The target was Si:ch211-102c2.4 from Cyprinoidei.

Target sequence: MILITAFVLVILTGHSTSEYLQTLECPYENRNISTTRQRVWCKRDAHDENCCTGLSFQSSVTVLEGGKVDVEDDGKRFKVSVRELPQGDGVYWCGFMTEDKVIVKLAEDYFTERKAVIKTT

Starting nanobody binder (both chains numbered sequentially): QVQLQESGGGLVQAGGSLRLSCAVSGSISSINATGWYRQAPGKQREFVASISSGGSTNYRDSVKGRFTISRDNAKNTVYLQMNSLKPEDTAVYYCNALEFDEAGRFSQRNYWGQGTQVTVSS

In silico complex, binder last:
């Protein structure tokens, strides 16, 4: 009886019910960063370690990559939470973009869509 | 599609000066930063100085006050004035240009020159 109602409520209330593969926290509390300063989420190039490809966005943005990536910005840090990696496995940066389009990296981590394999003896 | 040509390297005694030049040509409208890196034998390439399209400069701490980066926009040329040179400054100096493109996802691309040798004798 309640299951049908729960299905309808889940469908009506959200598109973000999948588990995250991984998150990255990007602290900026001591940098006096405005809400309009462009945040970045980008994949580092495999060969050119100072080059990145990705998206820039303001603090009001909560969804990237067509729903594959969520962002939460609380004024002290922003957190990127990934369901899928449309650019594939690799090192990703989070940070800010200056007016001159220079990227200021705050954090980086390796992201993968592969699940961990637990080996037993 | 971006070419970088360094010049101005050479041999100089400690305490001397050199000016490096980097001529930037090709499709340069999307270049948002230009600068210098250096590499000594057996060491990793390290940042020296950069200048953004807006004119903001940045320097490695060990060269601050001795080196000055500047740009001549009419010639599309970036200069590194190196004063009070030390034997530790001996390296191959590489010009670097950073491209920024915003078609779809933004992307960045490095361009590198062939390098110019700077040797500082004691």
């Amino acid at each position: 009886m309640i299951l049908i109602t729960a299905f309808v409520l889940v469908i009506l209330t959200g598109h973000s019910t999948s588990e995250y593969l991984q998150t990255l926290e990007c602290p900026y509390e001591n940098r006096n960063i405005s809400t309009t300063r462009q945040r970045v989420w980008c994949k580092r190039d495999a060969h050119d370690e100072n080059c990145c490809t990705g998206l820039s966005f303001q603090s009001s943005v909560t969804v990237l990559e067509g729903g594959k990536v969520d962002v939460e910005d609380d004024g002290k840090r922003f957190k990127v939470s990934v369901r899928e990696l449309p650019q594939g496995d690799g090192v990703y940066w989070c940070g800010f973009m200056t007016e001159d389009k220079v990227i200021v990296k705050l954090a980086e981590d390796y992201f993968t869509e592969r699940k961990a394999v637990i080996k037993t003896t | 599609q971006v070419q970088l040509q360094e010049s101005g390297g050479g041999l100089v005694q400690a305490g001397g000066s050199l000016r490096l030049s980097c001529a930037v040509s090709g499709s340069i409208s999307s270049i948002n930063a230009t600068g210098w890196y250096r590499q000594a034998p057996g060491k990793q390439r390290e940042f020296v100085a950069s200048i953004s399209s807006g004119g903001s400069t940045n320097y490695r701490d060990s060269v601050k006050g001795r080196f000055t980066i500047s740009r001549d926009n009419a010639k599309n040329t970036v200069y590194l004035q190196m004063n009070s040179l030390k034997p530790e400054d001996t390296a191959v100096y590489y010009c670097n240009a950073l491209e920024f493109d915003e078609a779809g996802r933004f992307s960045q691309r490095n361009y590198w020159g062939q390098g110019t040798q700077v040797t500082v004798s004691s």

All structures and binding outcomes below were computed, with no affinity measurements behind them.

## Mutant 1

The starting binder received Ser52→Arg, Leu98→Ile and Arg105→His. Ser52 had hydrogen-bonded to target Asp100, Leu98 had grazed target Asn50 and Cys51, and Arg105 had lain against target Thr53, Gly54 and Gln87 while pairing with Glu65.

Predicted binding improved, and this mutant became the incumbent. Arg52 formed a salt bridge with target Asp100, Ile98 packed against target Lys101 and Val102, and His105 met target Gly54 and Leu55 while hydrogen-bonding to Glu65. Binder Ser50 and Arg109 also engaged target Asp100 and Asp48, respectively. Better charge pairing and packing probably helped, although no edit could be credited alone.

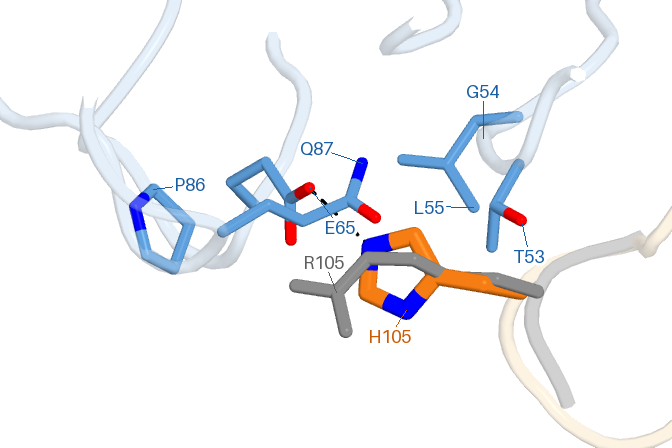
Arg105→His near target Gly54, Leu55 and Glu65, with the old side chain gray, the new one orange and target residues blue. Each close-up shows one of several predicted models, with close polar atoms joined by dashes; the text follows the consensus of the predictions, so the two can differ.

## Mutant 2

Arg52→Lys altered the binder's salt-bridge partner for target Asp100.

The computed outcome was a less stable complex, and the incumbent stayed. Lys52 only brushed target Glu99 and Asp100. Positive charge alone seemed insufficient, perhaps because lysine lacks arginine's reach and broad hydrogen-bonding head.

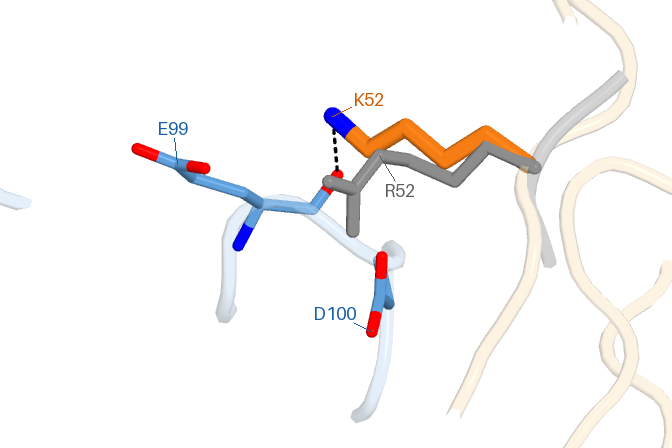
Arg52→Lys with target Glu99 and Asp100.

## Mutant 3

Gly104→Arg and Phe106→Leu were made together in the binder's CDR3 loop. Gly104 had skimmed target Leu55. Phe106 had filled a largely hydrophobic patch including target Val40, Cys42, Leu55, Met97 and Ile103, with a backbone hydrogen bond to Gly54.

Predicted binding fell far below the incumbent's, and the pair was discarded. No reliable pose emerged. Leucine may have been too small for the patch, but the edits were confounded.

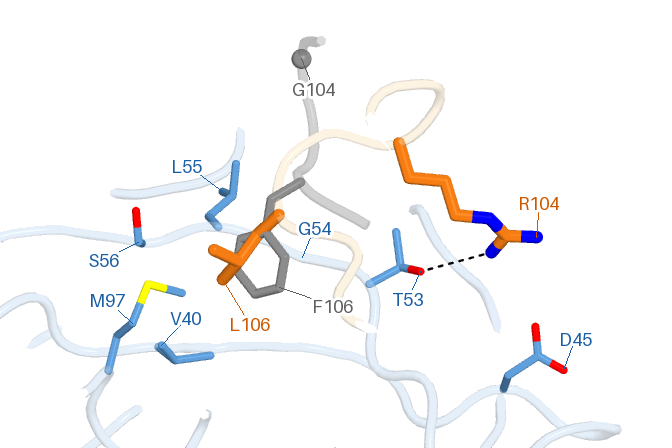
Phe106→Leu and Gly104→Arg with target residues including Val40, Leu55 and Met97.

## Mutant 4

Gly104→Arg was made alone, at the binder position skimming target Leu55.

Our calculations indicated that it favored complex formation, making this the incumbent. Arg104 only grazed target Gly54 and Leu55, and binder Phe106 lost contact with target Thr53, so the contacts did not explain the gain. The result implicated Phe106→Leu in the previous loss.

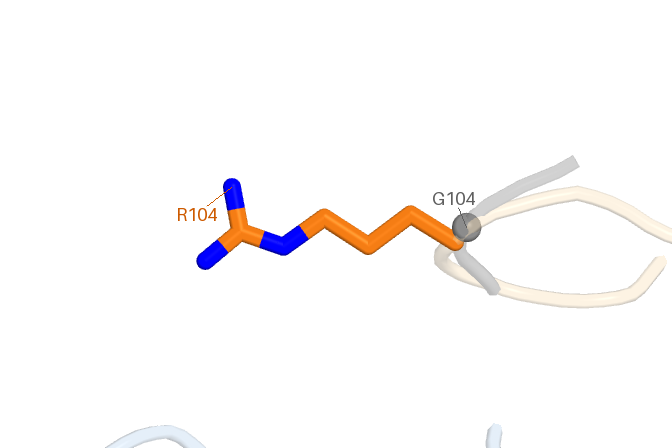
Gly104→Arg, with no target residue close enough to be drawn.

## Mutant 5

Phe100→Leu replaced a binder ring that rested on target Met97 and Lys101.

Binding was expected to decrease sharply, and Phe100 was retained. The mutant could not be placed with confidence. A flat ring probably covered the methionine and the lysine's hydrocarbon stem better than leucine could.

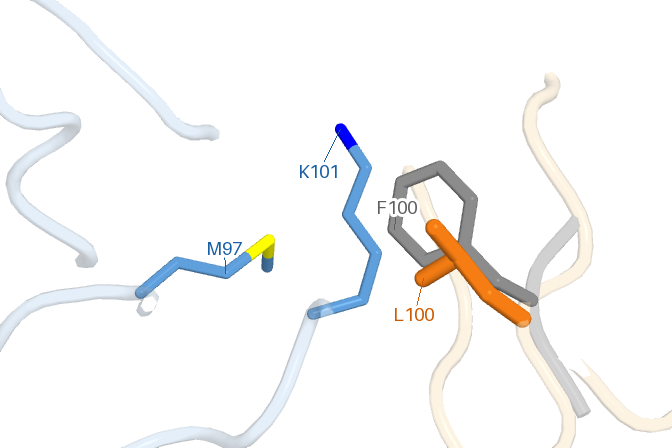
Phe100→Leu with target Met97 and Lys101.

## Mutant 6

The binder edits were Ile98→Gln and Asn110→Leu. Ile98 had packed against target Lys101 and Val102, while Asn110 had lain against target Asn50, their backbones hydrogen-bonded.

The modelled grip was much looser than the incumbent's, and neither edit was kept. No dependable pose was found. Polarity at a hydrophobic contact, or the reverse at a polar one, could have been responsible.

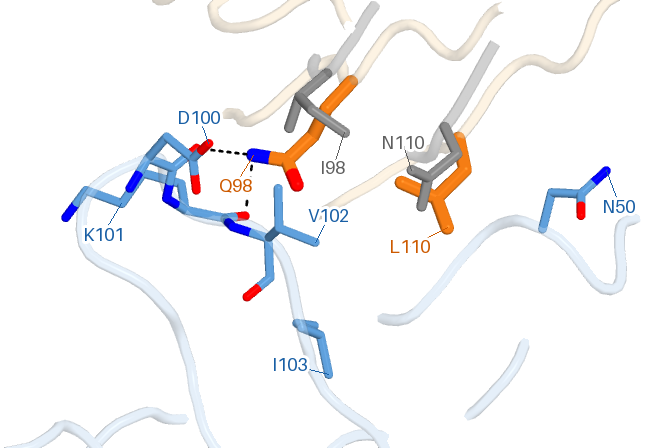
Ile98→Gln and Asn110→Leu with target Asn50, Lys101 and Val102.

## Mutant 7

Asn32→Trp, Ser50→Arg and Ile98→Tyr enlarged three binder residues. Asn32 had touched target Lys101, Ser50 had hydrogen-bonded to target Asp100, and Ile98 had contacted target Lys101 and Val102.

Predicted binding deteriorated greatly, leaving the incumbent in place. Trp32 and Tyr98 hydrogen-bonded to the target backbone at Asp100 and Lys101, respectively, but Arg50 found no stable partner. Binder Ala33 lost target Asp100, and binder Arg52 lost a salt bridge it had by then formed with target Glu99. The combined bulk may have displaced this acidic loop.

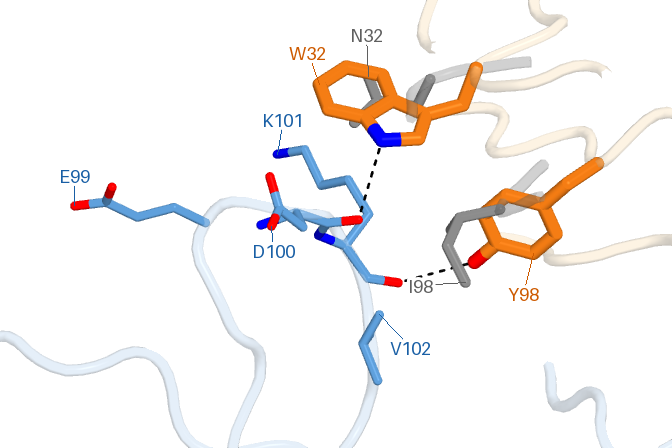
Asn32→Trp and Ile98→Tyr with target Glu99 through Val102.

## Mutant 8

The binder received Ser50→His, Ile98→Asp and Phe106→Thr. The original residues had contacted target Asp100, the Lys101–Val102 stretch and the hydrophobic patch, respectively.

The computed outcome was strong destabilization, and the set was dropped. No credible pose remained. Lost hydrophobic packing at 98 and 106 was a plausible cause, though not separable from the edit at 50.

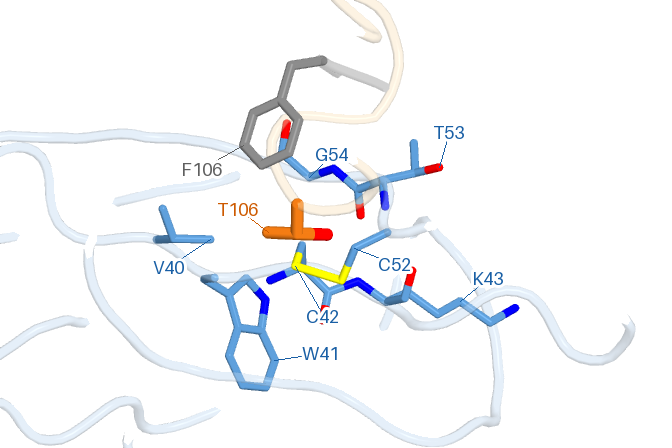
Phe106→Thr, laid onto the earlier design's pose, near target Val40, Cys42 and Gly54.

## Mutant 9

Ala103→Gly and Phe106→Trp were combined. Binder Ala103 had no persistent target contact, whereas Phe106 occupied the hydrophobic patch.

Predicted binding rose, and both edits entered the incumbent. Trp106 preserved the hydrophobic contacts and the backbone bond to target Gly54, added packing on Thr53 and hydrogen-bonded to Ser56. The larger indole, with its NH donor, plausibly suited a greasy patch with a polar rim. Gly103 made no lasting contact, but an effect on loop shape could not be excluded.

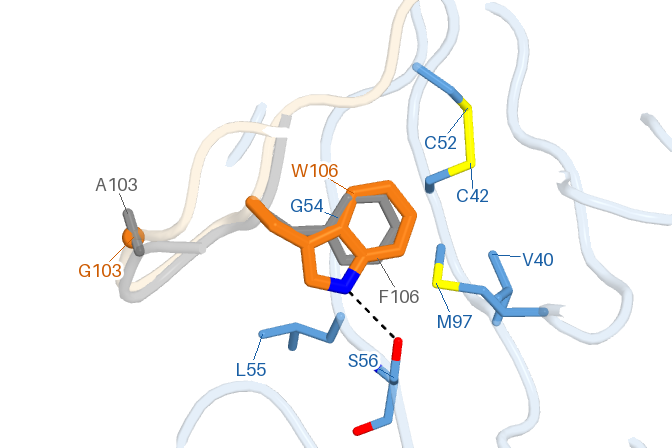
Phe106→Trp and Ala103→Gly with target residues including Val40, Ser56 and Met97.

## Mutant 10

Ser107→Lys changed a binder residue that lightly touched target Cys51, Cys52 and Thr53.

Our calculations indicated a roughly neutral effect, so the edit was not adopted. Lys107 packed against target Cys51, while binder Asn32 lost its hydrogen bond to the backbone of target Asp100. The gain and loss may have offset each other.

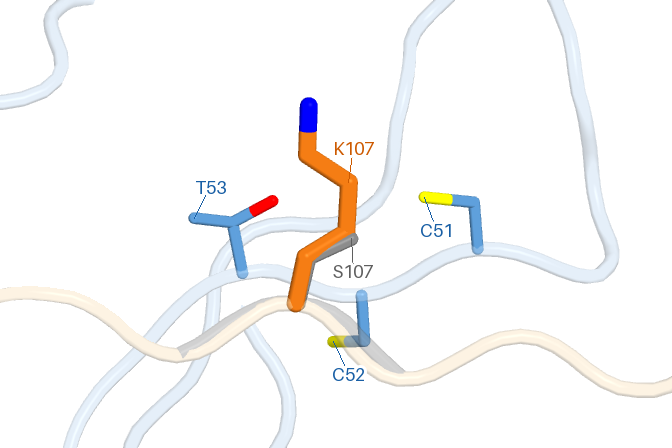
Ser107→Lys with target Cys51, Cys52 and Thr53.

## Mutant 11

Arg52→Gly removed the binder side chain that formed salt bridges with target Glu99 and Asp100.

Binding was expected to drop far below the incumbent's, and Arg52 stayed. Gly52 scarcely reached target Asp100, and binder Asn32 lost its backbone bond there. New hydrogen bonds to that aspartate from binder Ser56 and Asn58 apparently could not replace the charge pairing.

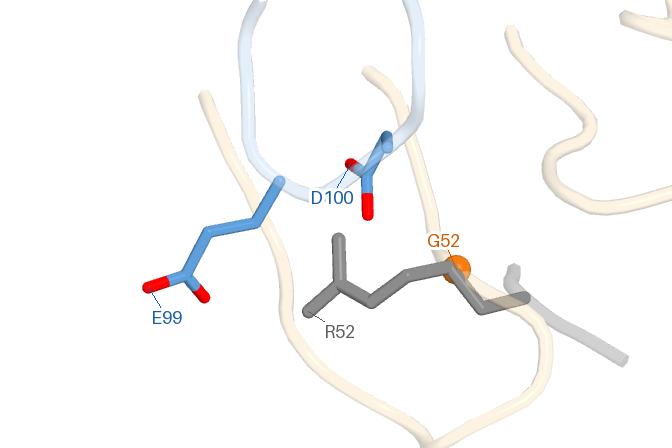
Arg52→Gly with target Glu99 and Asp100.

## Mutant 12

Phe100→Leu was retested in the binder now carrying Trp106, where Phe100 still rested on target Met97 and Lys101.

The predicted grip was far looser, and the edit was rejected. Again no trustworthy pose appeared, suggesting that the ring was needed in both backgrounds.

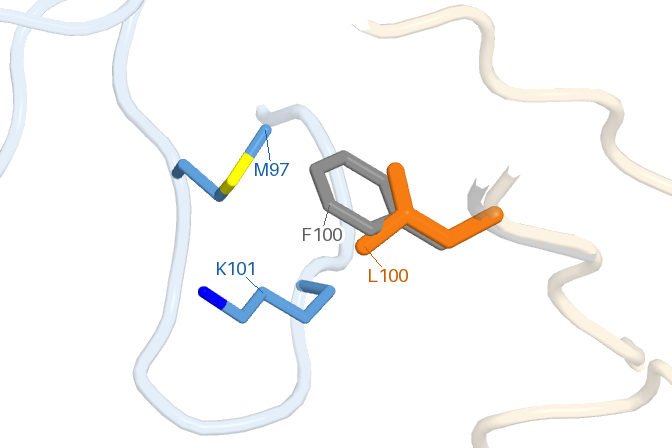
Phe100→Leu beside target Met97 and Lys101.

## Mutant 13

Ile98→Gly deleted the binder side chain lying against target Lys101 and Val102.

Modelled binding worsened substantially, and the incumbent stood. Gly98 held no steady contact, although binder Ser107 gained a hydrogen bond to target Thr53. The edit probably left a gap and may have loosened the base of CDR3.

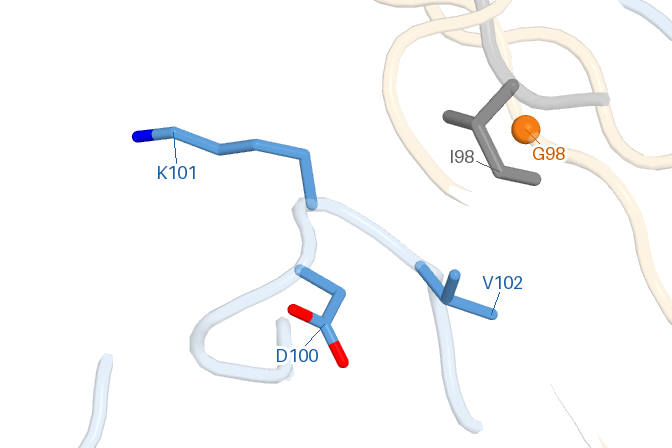
Ile98→Gly with target Asp100, Lys101 and Val102.

## Mutant 14

Ser50→Asn modified the binder's hydrogen-bond partner for target Asp100.

The computed outcome was a much less stable complex, so serine was kept. The new asparagine still bonded to target Asp100, but binder Ala33 no longer packed against that residue. A modest increase in size may have been enough to push the aspartate out of position.

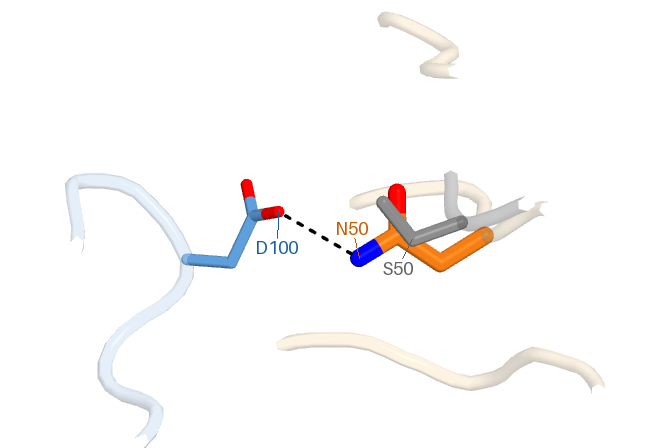
Ser50→Asn with target Asp100.

## Mutant 15

The binder edits were Ala33→Val, Ser50→Val and Ser107→Ile. Ala33 had packed against target Asp100, Ser50 had hydrogen-bonded to it, and Ser107 had brushed target Cys51 through Thr53.

Predicted binding was far down on the incumbent, and none was retained. Val33 still met target Asp100, Val50 lost the hydrogen bond, and Ile107 remained peripheral. Binder Asn32 lost its contacts and Arg52 its packing on target Glu99, although binder Tyr111 reached target Asn50. Surrounding a carboxylate with larger nonpolar groups was a likely liability.

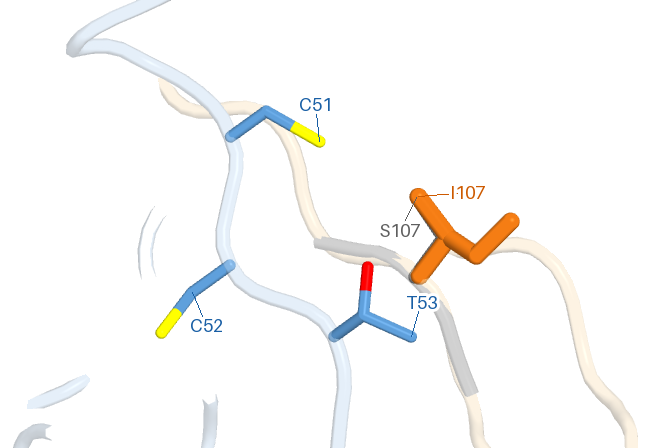
Ser107→Ile with target Cys51, Cys52 and Thr53.

## Mutant 16

Asn32→Ser shortened a binder residue that hydrogen-bonded to the backbone of target Asp100 and packed against Lys101.

Our calculations indicated that it strongly disfavored complex formation, and Asn32 stayed. Ser32 only grazed both target residues and was probably too short to engage them. A new hydrogen bond from binder Ser107 to target Thr53 did not compensate.

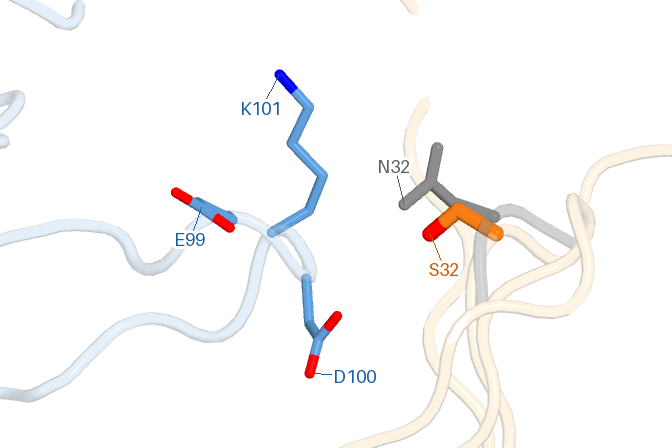
Asn32→Ser with target Glu99, Asp100 and Lys101.

## Mutant 17

The binder received Ser50→Leu, Ser107→Asp and Asn110→Gln. The original residues had bonded to target Asp100, skimmed target Cys51 through Thr53, and paired with target Asn50, respectively.

Binding was expected to decrease steeply, and the incumbent was unchanged. No convincing pose was obtained. Leucine at 50 could have crowded the aspartate while denying it a hydrogen bond, but no edit was isolated.

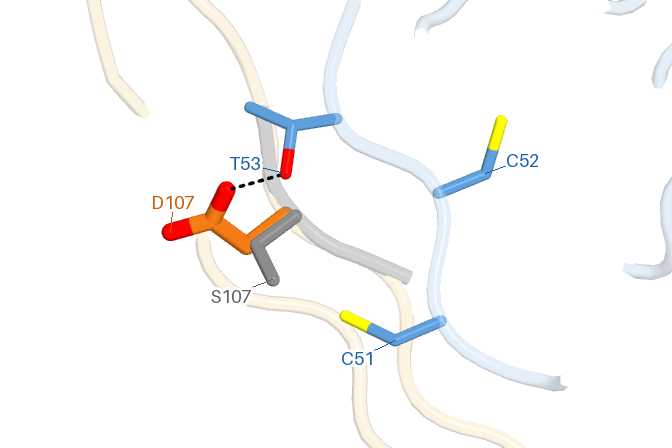
Ser107→Asp with target Cys51, Cys52 and Thr53.

## Final design and target preferences

Mutant 9 was the best design, with a confidently modelled interface and far better predicted binding than the start. It carried Ser52→Arg, Leu98→Ile, Ala103→Gly, Gly104→Arg, Arg105→His and Phe106→Trp.

Final sequence: QVQLQESGGGLVQAGGSLRLSCAVSGSISSINATGWYRQAPGKQREFVASIRSGGSTNYRDSVKGRFTISRDNAKNTVYLQMNSLKPEDTAVYYCNAIEFDEGRHWSQRNYWGQGTQVTVSS

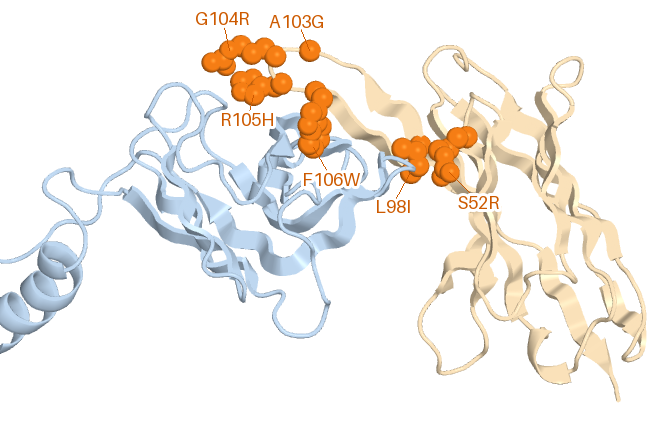
The whole final complex, with the target pale blue, the binder pale orange and side chains differing from the start as orange spheres.

The predictions favored a large aromatic at binder position 106 to fill the patch around target Val40, Cys42, Leu55, Met97 and Ile103. They also favored phenylalanine at 100 and a branched hydrophobic residue at 98, flanking target Lys101. The target's acidic Glu99–Asp100 loop was best served by a closely fitted set of binder residues: arginine at 52, asparagine at 32 and a small hydroxyl at 50.

In the final model, binder Arg104 formed a salt bridge with target Glu65, His105 hydrogen-bonded to the same glutamate, and Arg109 paired with target Asp48. Backbone hydrogen bonds joined binder Trp106, Gln108 and Asn110 to target Gly54, Cys52 and Asn50. Binder position 107 was peripheral and tolerated lysine.

The calculations argued against shrinking binder residues 32, 52 or 98, substituting lysine at 52, or enlarging Ser50. Above all, they disfavored giving up the aromatic rings at 100 and, by inference from combined edits, 106.